# Worked Variants: A Nanobody Against a Phage-Related DNA-Binding Protein

The target is a putative phage-related DNA-binding protein from Burkholderia latens, possibly a single domain of it. The binder is a nanobody, and both chains are numbered sequentially from their first residue. All structures and binding outcomes here are computer predictions; nothing has been measured.

Target sequence: MHKHVATLPLNGISRWSQIAPFVGVSRETWRKRYLEGRAPQPIQLTQRCTVWRNEEVHRWLADPLGYRA

Starting design: QVQLVESGGGSVQPGESLRLSCQASGRYSSGMTMAWYRQAPGKQRELVARISPSGRTEYGDSAWGRFTISRDNTRNTVYLQMTSLNVEDTAVYYCNGIVVDYSGPPELVMYWGRGTQVTVSS

In silico complex, binder last:
Amino acid sequence: MHKHVATLPLNGISRWSQIAPFVGVSRETWRKRYLEGRAPQPIQLTQRCTVWRNEEVHRWLADPLGYRA
Amino acid sequence: QVQLVESGGGSVQPGESLRLSCQASGRYSSGMTMAWYRQAPGKQRELVARISPSGRTEYGDSAWGRFTISRDNTRNTVYLQMTSLNVEDTAVYYCNGIVVDYSGPPELVMYWGRGTQVTVSS
Repeated sequence: MHKHVATLPLNGISRWSQIAPFVGVSRETWRKRYLEGRAPQPIQLTQRCTVWRNEEVHRWLADPLGYRA
Repeated sequence: QVQLVESGGGSVQPGESLRLSCQASGRYSSGMTMAWYRQAPGKQRELVARISPSGRTEYGDSAWGRFTISRDNTRNTVYLQMTSLNVEDTAVYYCNGIVVDYSGPPELVMYWGRGTQVTVSS
């Protein structure tokens, strides 16, 4: 029996590699959407570390077309 | 704990229609965001359509007005109605679900079905 399960804490922050399975669109599409305010805004923790709030990813998943930052 | 079972795949000719079904079962499955993805040979898996528990929908670029996702919450089933099929739609179609698991600290949990083959050929 093959079981393919990914998880993401509902609270906290996550990097692109952690949220990508859940959002389902390409990284470029995700960037276009957050630049337009239609996806969660990135948070730059350091020059090399970009993250997103897990709560906002959840909110986006509930209504991707209606989501506004 | 969630199981997703796809059905409705098959072989059709260009221009024809096909309806895929995905029945969900298991803990918390009635509140899932559900989606259809597809993967053609040699290509990356891509989103086709997504539907929230409340019925709000999103469509990937490949659907482009030809596909409709819907759900029947009484049967815990999501559907993909595909019309005007062409050879580029040939792929394995996967059901996907995202649920919040409250058994410990809350977390999003993603589940996949095993897929159903759709083949469009003349």

In the modelled complex, CDR3 of the binder runs beside the target's first strand. The backbones of binder P106, L108 and M110 hydrogen-bond to target L10, L8 and A6. The side chain of L108 rests on target L8, L10, F22 and H58, while M110 covers A6, P21 and F22. CDR2 supplies the charges: R56 forms a salt bridge with target D63, E58 forms one with target R33, and the side chain of R50 hydrogen-bonds to the backbone of V23. This design is the first current lead.

## 1. E58→D + L108→Y + Y111→W

Problem: In the starting design, E58 pairs with target R33, L108 sits among L8, L10, F22 and H58, and Y111 lies against V5. What happens when the acid is shortened, the leucine becomes tyrosine and the tyrosine becomes tryptophan?

Solution: The predicted effect is negative, and the starting design remains the current lead. None of the three new side chains has a reliable modelled position. One possible reason is that a large, partly polar tyrosine suits the greasy surroundings of 108 poorly, but the three swaps are not separated.

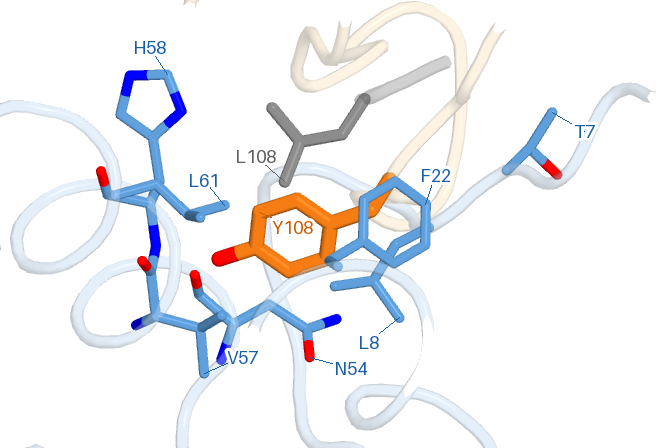
Close-up of L108→Y laid onto the starting design's pose, with target residues L8, F22, H58 and L61 among those drawn; old side chain gray, new one orange, target blue. Throughout, dashed lines are the polar contacts of just the one model drawn; the text goes by what most predictions agree on, which may be fewer bonds.

## 2. E58→D + L108→M

Problem: The starting design is again the parent, with E58 facing target R33 and L108 on L8, L10, F22 and H58. How does the shorter acid fare beside a methionine?

Solution: This variant is far superior by the score and becomes the current lead, carrying D58 and M108 forward. D58 keeps the salt bridge with R33 and adds contact with target P64. M108 keeps its backbone bond to L8 and still covers L8, F22 and H58, though not L10. Nearby, R50 reaches L61, and the side chain of S52 bonds to the backbone of A62. Methionine's flexible, nonpolar chain plausibly suits this patch, but the credit belongs to the pair.

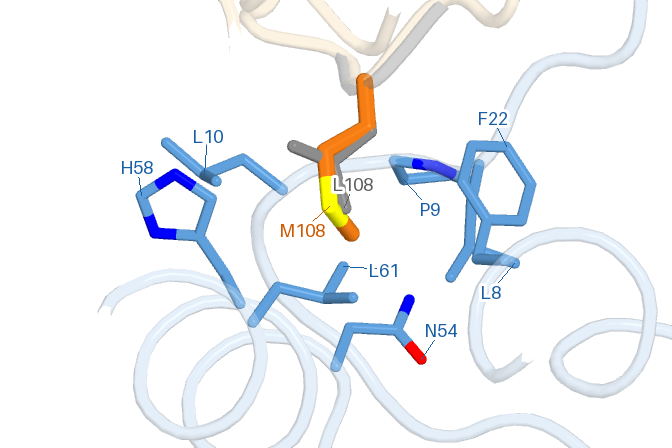
Close-up of L108→M, with target residues L8, L10, F22 and H58 among those drawn.

## 3. T57→A + D58→E + M110→A

Problem: In the current lead, T57 only grazes target L65, D58 holds R33 and touches P64, and M110 covers P21 and F22 while its backbone bonds to A6. What follows when 57 and 110 shrink to alanine and 58 returns to glutamate?

Solution: By the score the variant is much inferior, so the current lead stands. The model gives no dependable placement for any of the three new residues. Alanine at 110 has little surface to offer P21 and F22, which may contribute to the predicted loss.

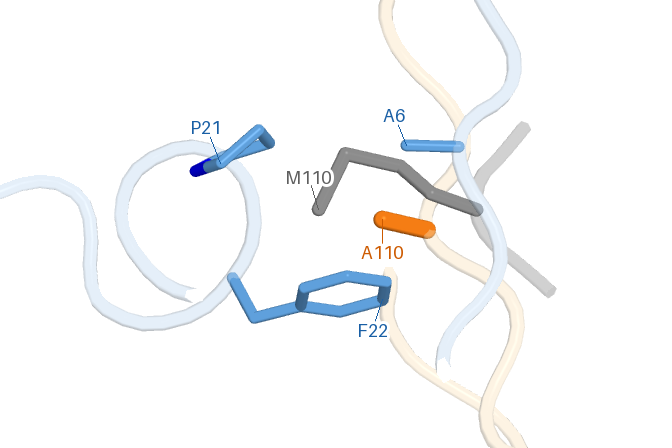
Close-up of M110→A, with target residues A6, P21 and F22.

## 4. R56→I + P106→V

Problem: R56 of the current lead forms a salt bridge with target D63. P106 rests on L10 and bonds to it through the backbone. Can two nonpolar, branched residues replace them?

Solution: The predicted effect is strongly negative, and neither swap is kept. V106 preserves both the backbone bond and the contact with L10. I56, by contrast, only skirts A62 and D63, and S52 loses its bond to A62. An uncharged isoleucine cannot replace the salt bridge with D63, which is the likelier source of the drop.

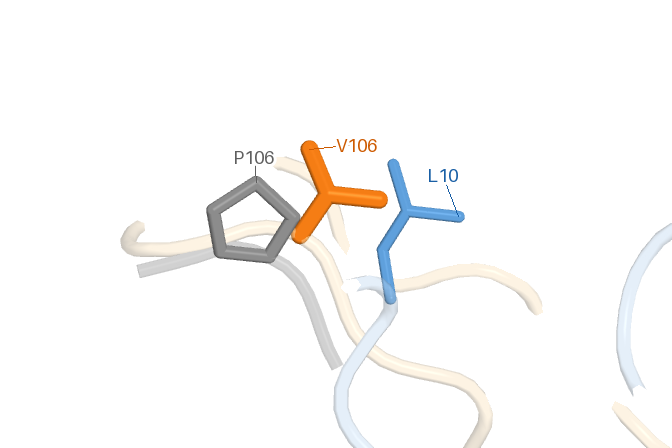
Close-up of P106→V beside target L10.

## 5. S52→T + M110→L

Problem: In the current lead, the S52 side chain bonds to the backbone of target A62, and M110 lies on P21 and F22. What do an extra methyl group at 52 and a leucine at 110 do?

Solution: This variant is superior by the score, a plain gain rather than a large one, and T52 and L110 join the current lead. T52 gives up the bond to A62 and makes only marginal contact with L61, A62, D63 and P64. L110 keeps the same partners as the methionine, including the backbone bond to A6. These contacts do not explain the improvement.

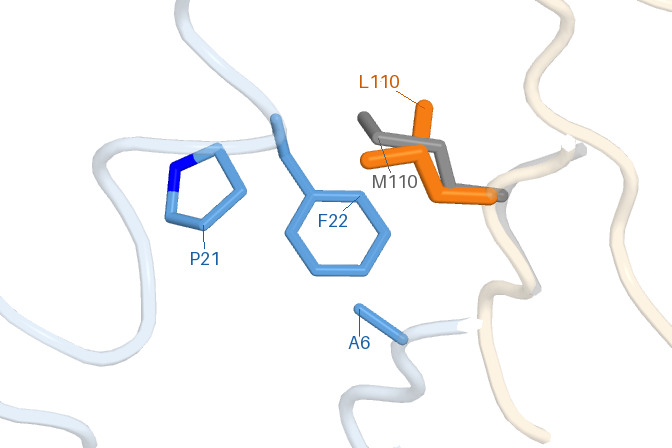
Close-up of M110→L, with target residues A6, P21 and F22.

## 6. T52→W + T57→F + I98→F

Problem: T52 and T57 of the current lead make only marginal contacts, T57 with target L65. I98, in CDR3, rests on F22 and L61. Would three aromatic rings make better use of these places?

Solution: The variant is far inferior by the score and is set aside. W52 does gain a bond to the backbone of L61 and contact with A62 and P64. F57 still only brushes L65, and F98 keeps the isoleucine's partners. Meanwhile R56 loses its close packing on D63, D58 leaves P64 and V100 leaves L10. The added bulk may disturb these neighbors, though which ring is responsible is unknown.

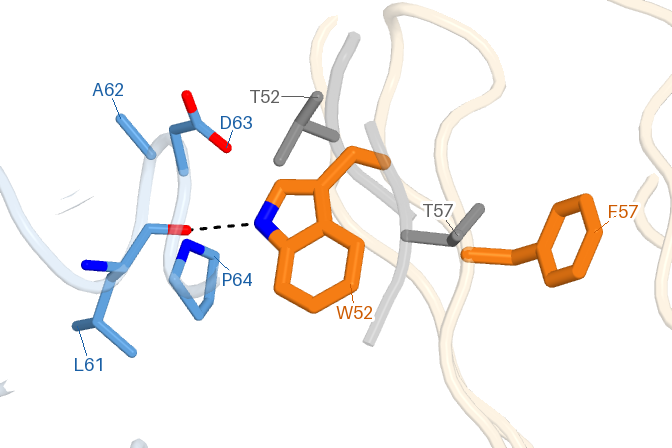
Close-up of T52→W and T57→F, with target residues L61, A62, D63 and P64.

## 7. R50→K + R56→Y

Problem: In the current lead, the R50 side chain bonds to the backbones of target F22 and V23 and lies on W60, while R56 pairs with D63. What changes with lysine at 50 and tyrosine at 56?

Solution: A strongly negative effect is predicted, and both arginines stay. K50 loses those bonds and retains only faint contact with L61 and P64. Y56 still touches D63 but, lacking a positive charge, cannot form the salt bridge. That loss is a reasonable partial explanation.

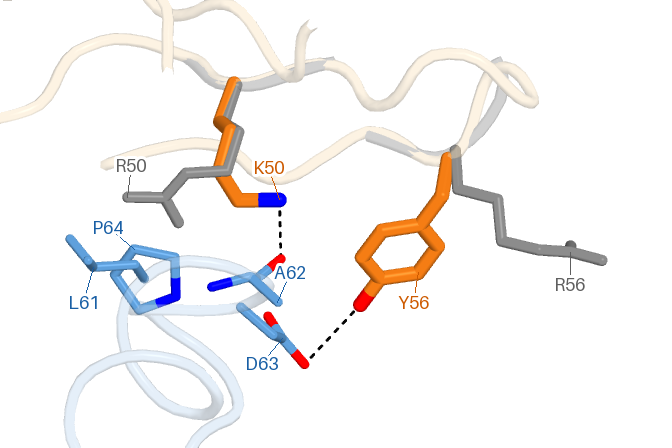
Close-up of R50→K and R56→Y with the old binder laid onto the new pose, showing target residues L61, A62, D63 and P64.

## 8. D58→E + M108→V

Problem: D58 of the current lead pairs with target R33 and touches P64 and L65. M108 covers L8, F22 and H58. How do a longer acid and a shorter nonpolar side chain compare?

Solution: The score places this variant far below the current lead, which is unchanged. Neither new residue is positioned with any certainty. Valine is smaller than methionine and may cover less of the patch, but the return to glutamate could also contribute.

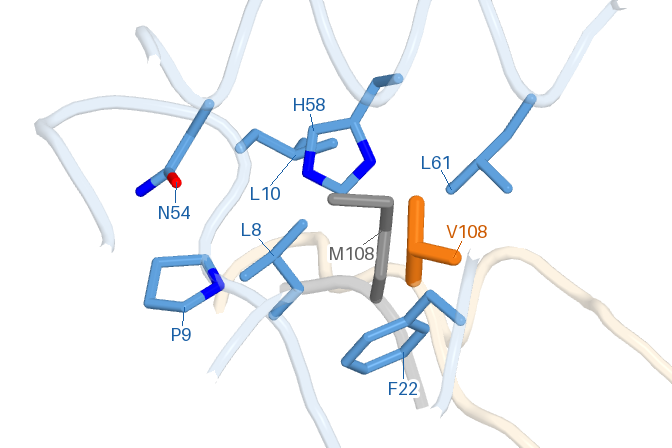
Close-up of M108→V, with target residues L8, L10, F22 and H58 among those drawn.

## 9. R56→K + P106→L + Y111→L

Problem: In the current lead, R56 pairs with target D63, P106 rests on L10, and Y111 lies on K3 and V5. Which of these roles survive in lysine, leucine and leucine?

Solution: The variant is much inferior by the score, so none of its swaps is retained. K56 keeps the salt bridge, and L106 keeps both its packing and its backbone bond. L111, however, holds no lasting contact with the target, and V109 comes away from T7. Losing the broad aromatic ring at 111 is a plausible cause, not an isolated one.

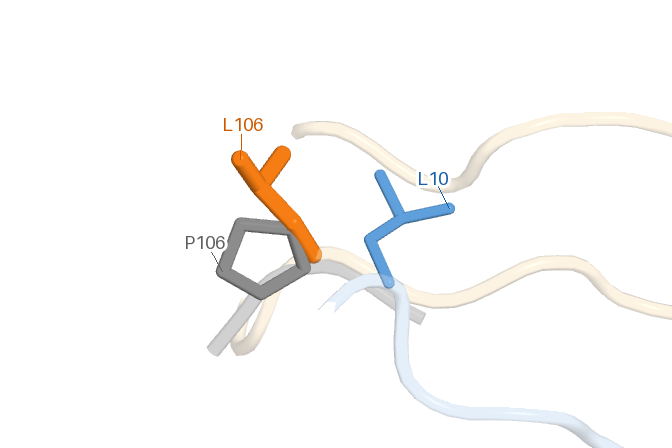
Close-up of P106→L beside target L10.

## 10. R56→H + M108→L

Problem: The current lead has R56 in its salt bridge with target D63 and M108 on L8, F22 and H58. What is the result of histidine at 56 with the starting leucine restored at 108?

Solution: The predicted effect is negative by a wide margin, and the current lead holds. H56 hydrogen-bonds to D63 and packs on it, but the salt bridge is gone. L108 repeats the methionine's contacts. R50 loses its bond to the backbone of F22, and V100 leaves L10 and H58. Histidine is usually a weaker carrier of positive charge than arginine, which may matter opposite D63.

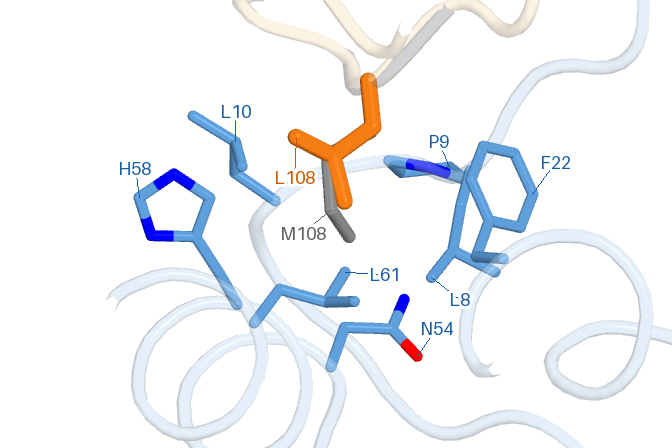
Close-up of M108→L, with target residues L8, L10, F22 and H58 among those drawn.

## 11. T33→I + E107→V + V109→L

Problem: T33, in CDR1, barely reaches target L61 in the current lead. E107 and V109, in CDR3, both lie against T7. What do three more nonpolar side chains bring?

Solution: This variant is plainly superior by the score. I33, V107 and L109 enter the current lead. I33 now packs firmly on L61, V107 spreads over T7, L8 and P9, and L109 covers H4 as well as T7. L110 also gains contact with V5. The added nonpolar surface probably helps, but the gain cannot be divided among the three swaps.

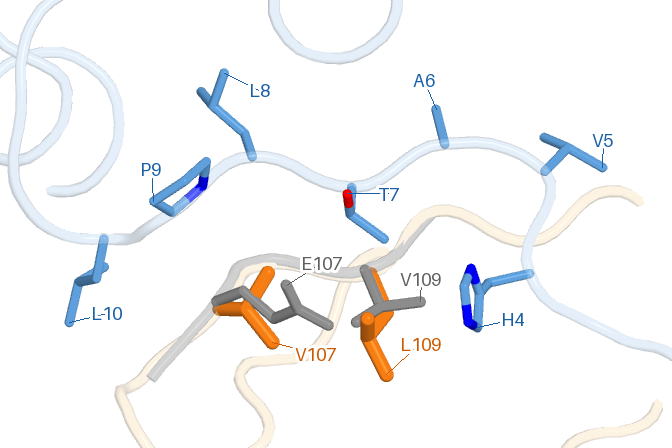
Close-up of E107→V and V109→L, with target residues H4, T7, L8 and P9 among those drawn.

## 12. Y102→F + M108→I

Problem: Y102 of the current lead sits at the margin of target L10, and M108 covers L8, F22 and H58. What happens when the tyrosine loses its hydroxyl and the methionine becomes a branched isoleucine?

Solution: The variant is inferior by the score, and M108 and Y102 remain. F102 behaves much like the tyrosine. I108 actually touches more of the target, adding L10 and N54, yet V100 leaves L10 and V107 leaves L8 and P9. Isoleucine's stiffer, branched shape may displace these neighbors.

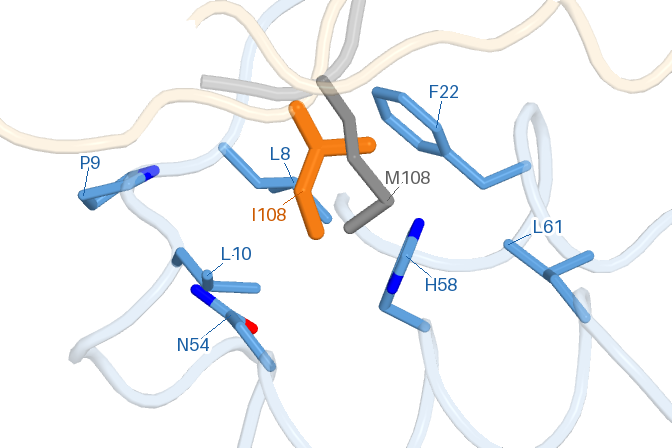
Close-up of M108→I, with target residues L8, L10, F22, N54 and H58 among those drawn.

## 13. P106→Y + L110→F

Problem: In the current lead, P106 rests on target L10. L110 covers V5, A6, P21 and F22, with backbone bonds to V5 and A6. Do larger aromatic side chains fit at both positions?

Solution: The predicted effect is heavily negative, leaving the current lead as it was. Neither ring has a trustworthy modelled position. Excess bulk is a fair suspicion, but the pair does not show at which site.

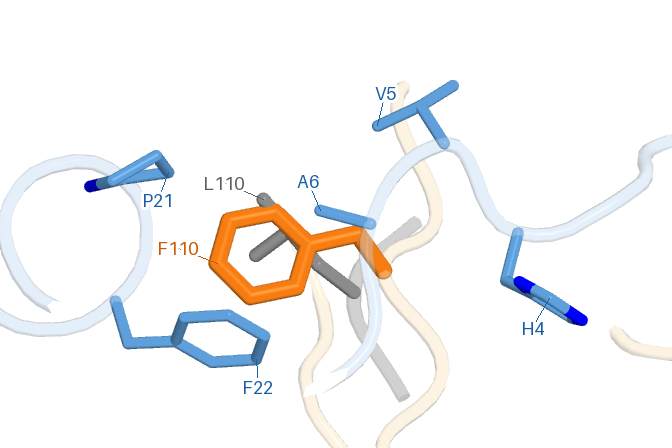
Close-up of L110→F laid onto the earlier design's pose, with target residues V5, A6, P21 and F22 among those drawn.

## 14. P106→G + Y111→F

Problem: P106 of the current lead contacts target L10 through its side chain and its backbone. Y111 rests on K3 and H4. What if the first side chain is removed and the second loses only its hydroxyl?

Solution: By the score the variant is about level with the current lead, which is kept unchanged. G106 retains the backbone bond to L10 but not the packing, while Y102 moves onto L10. F111 still covers K3 and H4. V107 loses P9, and L110 loses V5. Keeping the aromatic ring at 111 may be enough to preserve its role, although offsetting effects are possible.

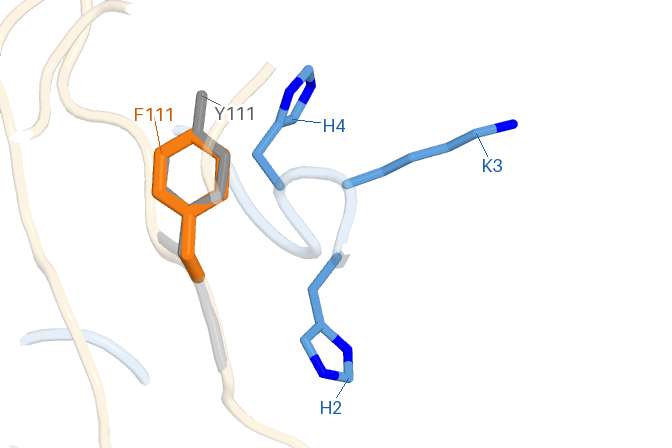
Close-up of Y111→F, with target residues H2, K3 and H4.

## 15. R50→F + R56→Y + L110→W

Problem: In the current lead, R50 bonds to the backbones of target F22 and V23 and packs on L61, R56 pairs with D63, and L110 fills the space by V5, A6, P21 and F22. Can aromatic residues take over all three jobs?

Solution: The variant is far inferior by the score and is not adopted. No new side chain is placed with confidence. Two positive charges disappear, including the one facing D63, which probably accounts for some of the predicted loss.

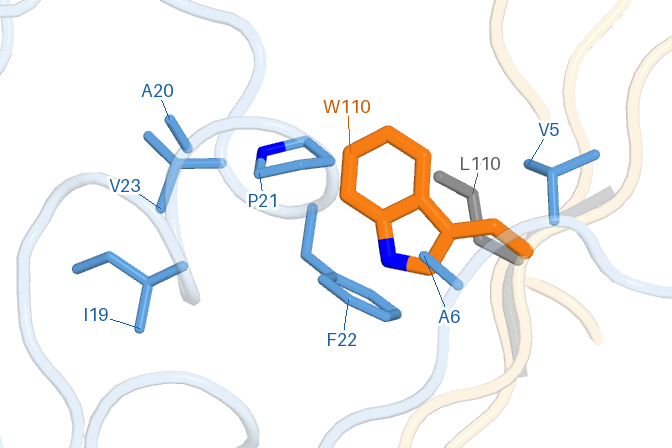
Close-up of L110→W laid onto the earlier design's pose, with target residues V5, A6, P21 and F22 among those drawn.

## 16. L109→N + L110→F

Problem: L109 of the current lead lies on target H4 and T7, beside L110 on V5, A6, P21 and F22. How do a polar residue and an aromatic one perform in this adjacent pair?

Solution: A large negative effect is predicted, and both leucines stay. The model cannot settle either replacement against the target. Asparagine gives up the nonpolar surface of L109, a likely handicap, though F110 may share the blame.

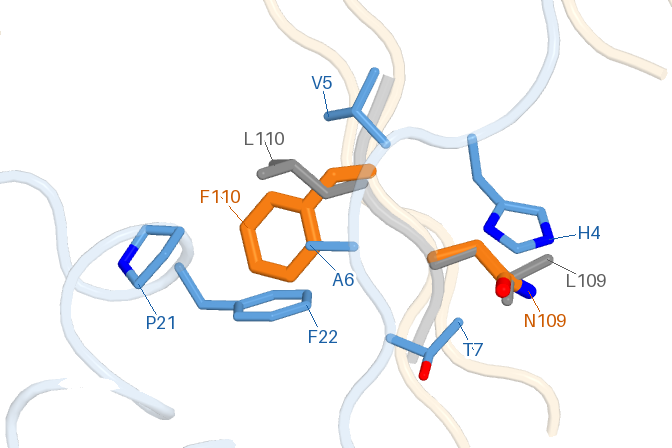
Close-up of L110→F and L109→N laid onto the earlier design's pose, with target residues H4, T7, P21 and F22 among those drawn.

## 17. R50→K + T57→V + L109→V

Problem: In the current lead, the R50 side chain bonds to the backbones of target F22 and V23 and packs on L61. T57 barely meets L65, and L109 covers H4 and T7. What do three fairly conservative swaps do?

Solution: The variant is inferior by the score, and its swaps are dropped. K50 keeps both backbone bonds but loses L61. V57 changes little, and V109 keeps T7 but not H4. L110 loses its contact and backbone bond with V5, while M108 gains L10 and W112 gains H4. The smaller nonpolar reach of K50 and V109 may explain the drop.

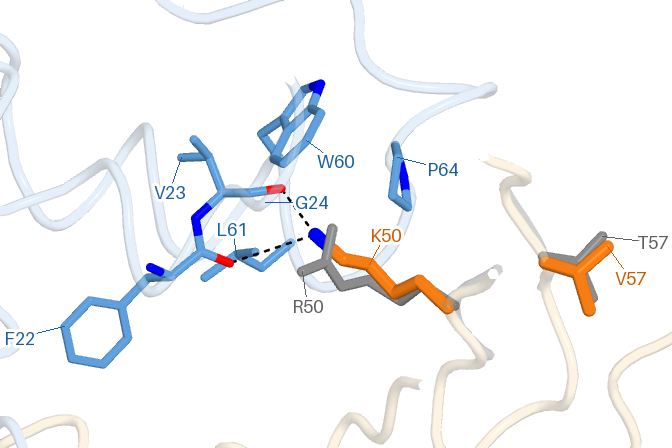
Close-up of R50→K and T57→V, with target residues F22, V23, L61 and P64 among those drawn.

## The overall best

The best design is the variant from problem 11. It differs from the start by T33→I, S52→T, E58→D, E107→V, L108→M, V109→L and M110→L, and its predicted binding is far superior to that of the starting design.

Final design: QVQLVESGGGSVQPGESLRLSCQASGRYSSGMIMAWYRQAPGKQRELVARITPSGRTDYGDSAWGRFTISRDNTRNTVYLQMTSLNVEDTAVYYCNGIVVDYSGPPVMLLYWGRGTQVTVSS

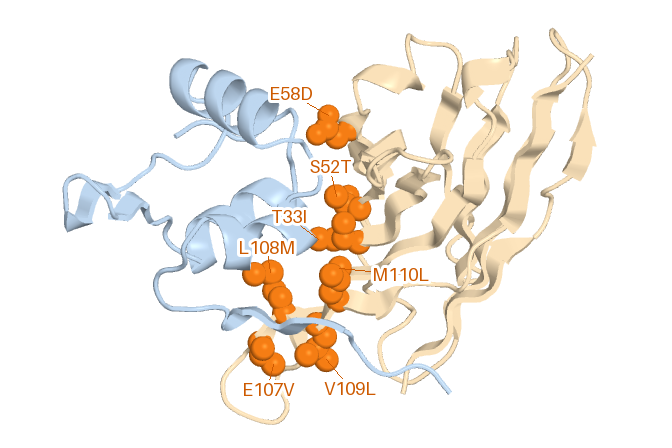
The whole final complex, target pale blue and binder pale orange, with side chains that differ from the start shown as orange spheres.

## What this target wants from a binder

The predictions favor a CDR3 that runs beside the target's first strand, with backbone bonds to A6, L8 and L10 and nonpolar side chains between them. At 108, methionine is the preferred choice: variants with tyrosine, valine, isoleucine or leucine in its place all score lower, each alongside other swaps. At 110, leucine serves best in the company tested, while alanine, phenylalanine and tryptophan appear only in losing variants. Leucine at 109 and valine at 107 extend the nonpolar cover, and isoleucine at 33 adds contact with L61, but these three arrived together.

Position 111 seems to need an aromatic ring. Phenylalanine comes out about level with tyrosine, whereas leucine loses its hold on the target; tryptophan was tried only in a losing trio. At 106 the backbone bond to L10 persists even with glycine, so the proline side chain may be less critical.

In CDR2, the safest reading is to keep arginine at 56 facing D63, an acid at 58 facing R33, and arginine at 50 reaching the backbones of F22 and V23. Isoleucine, tyrosine and histidine at 56 all lose the salt bridge and score far lower. Lysine keeps it, yet its variant also falls, for reasons that may lie elsewhere. Aspartate at 58 belongs to the best design, but its advantage over glutamate is never isolated.

What the predictions advise against is removing the charge opposite D63, placing large rings at 110, or crowding 52, 57 and 98 with aromatics. They also caution that extra contacts at one position, as with W52 or I108, do not guarantee a better predicted interface overall.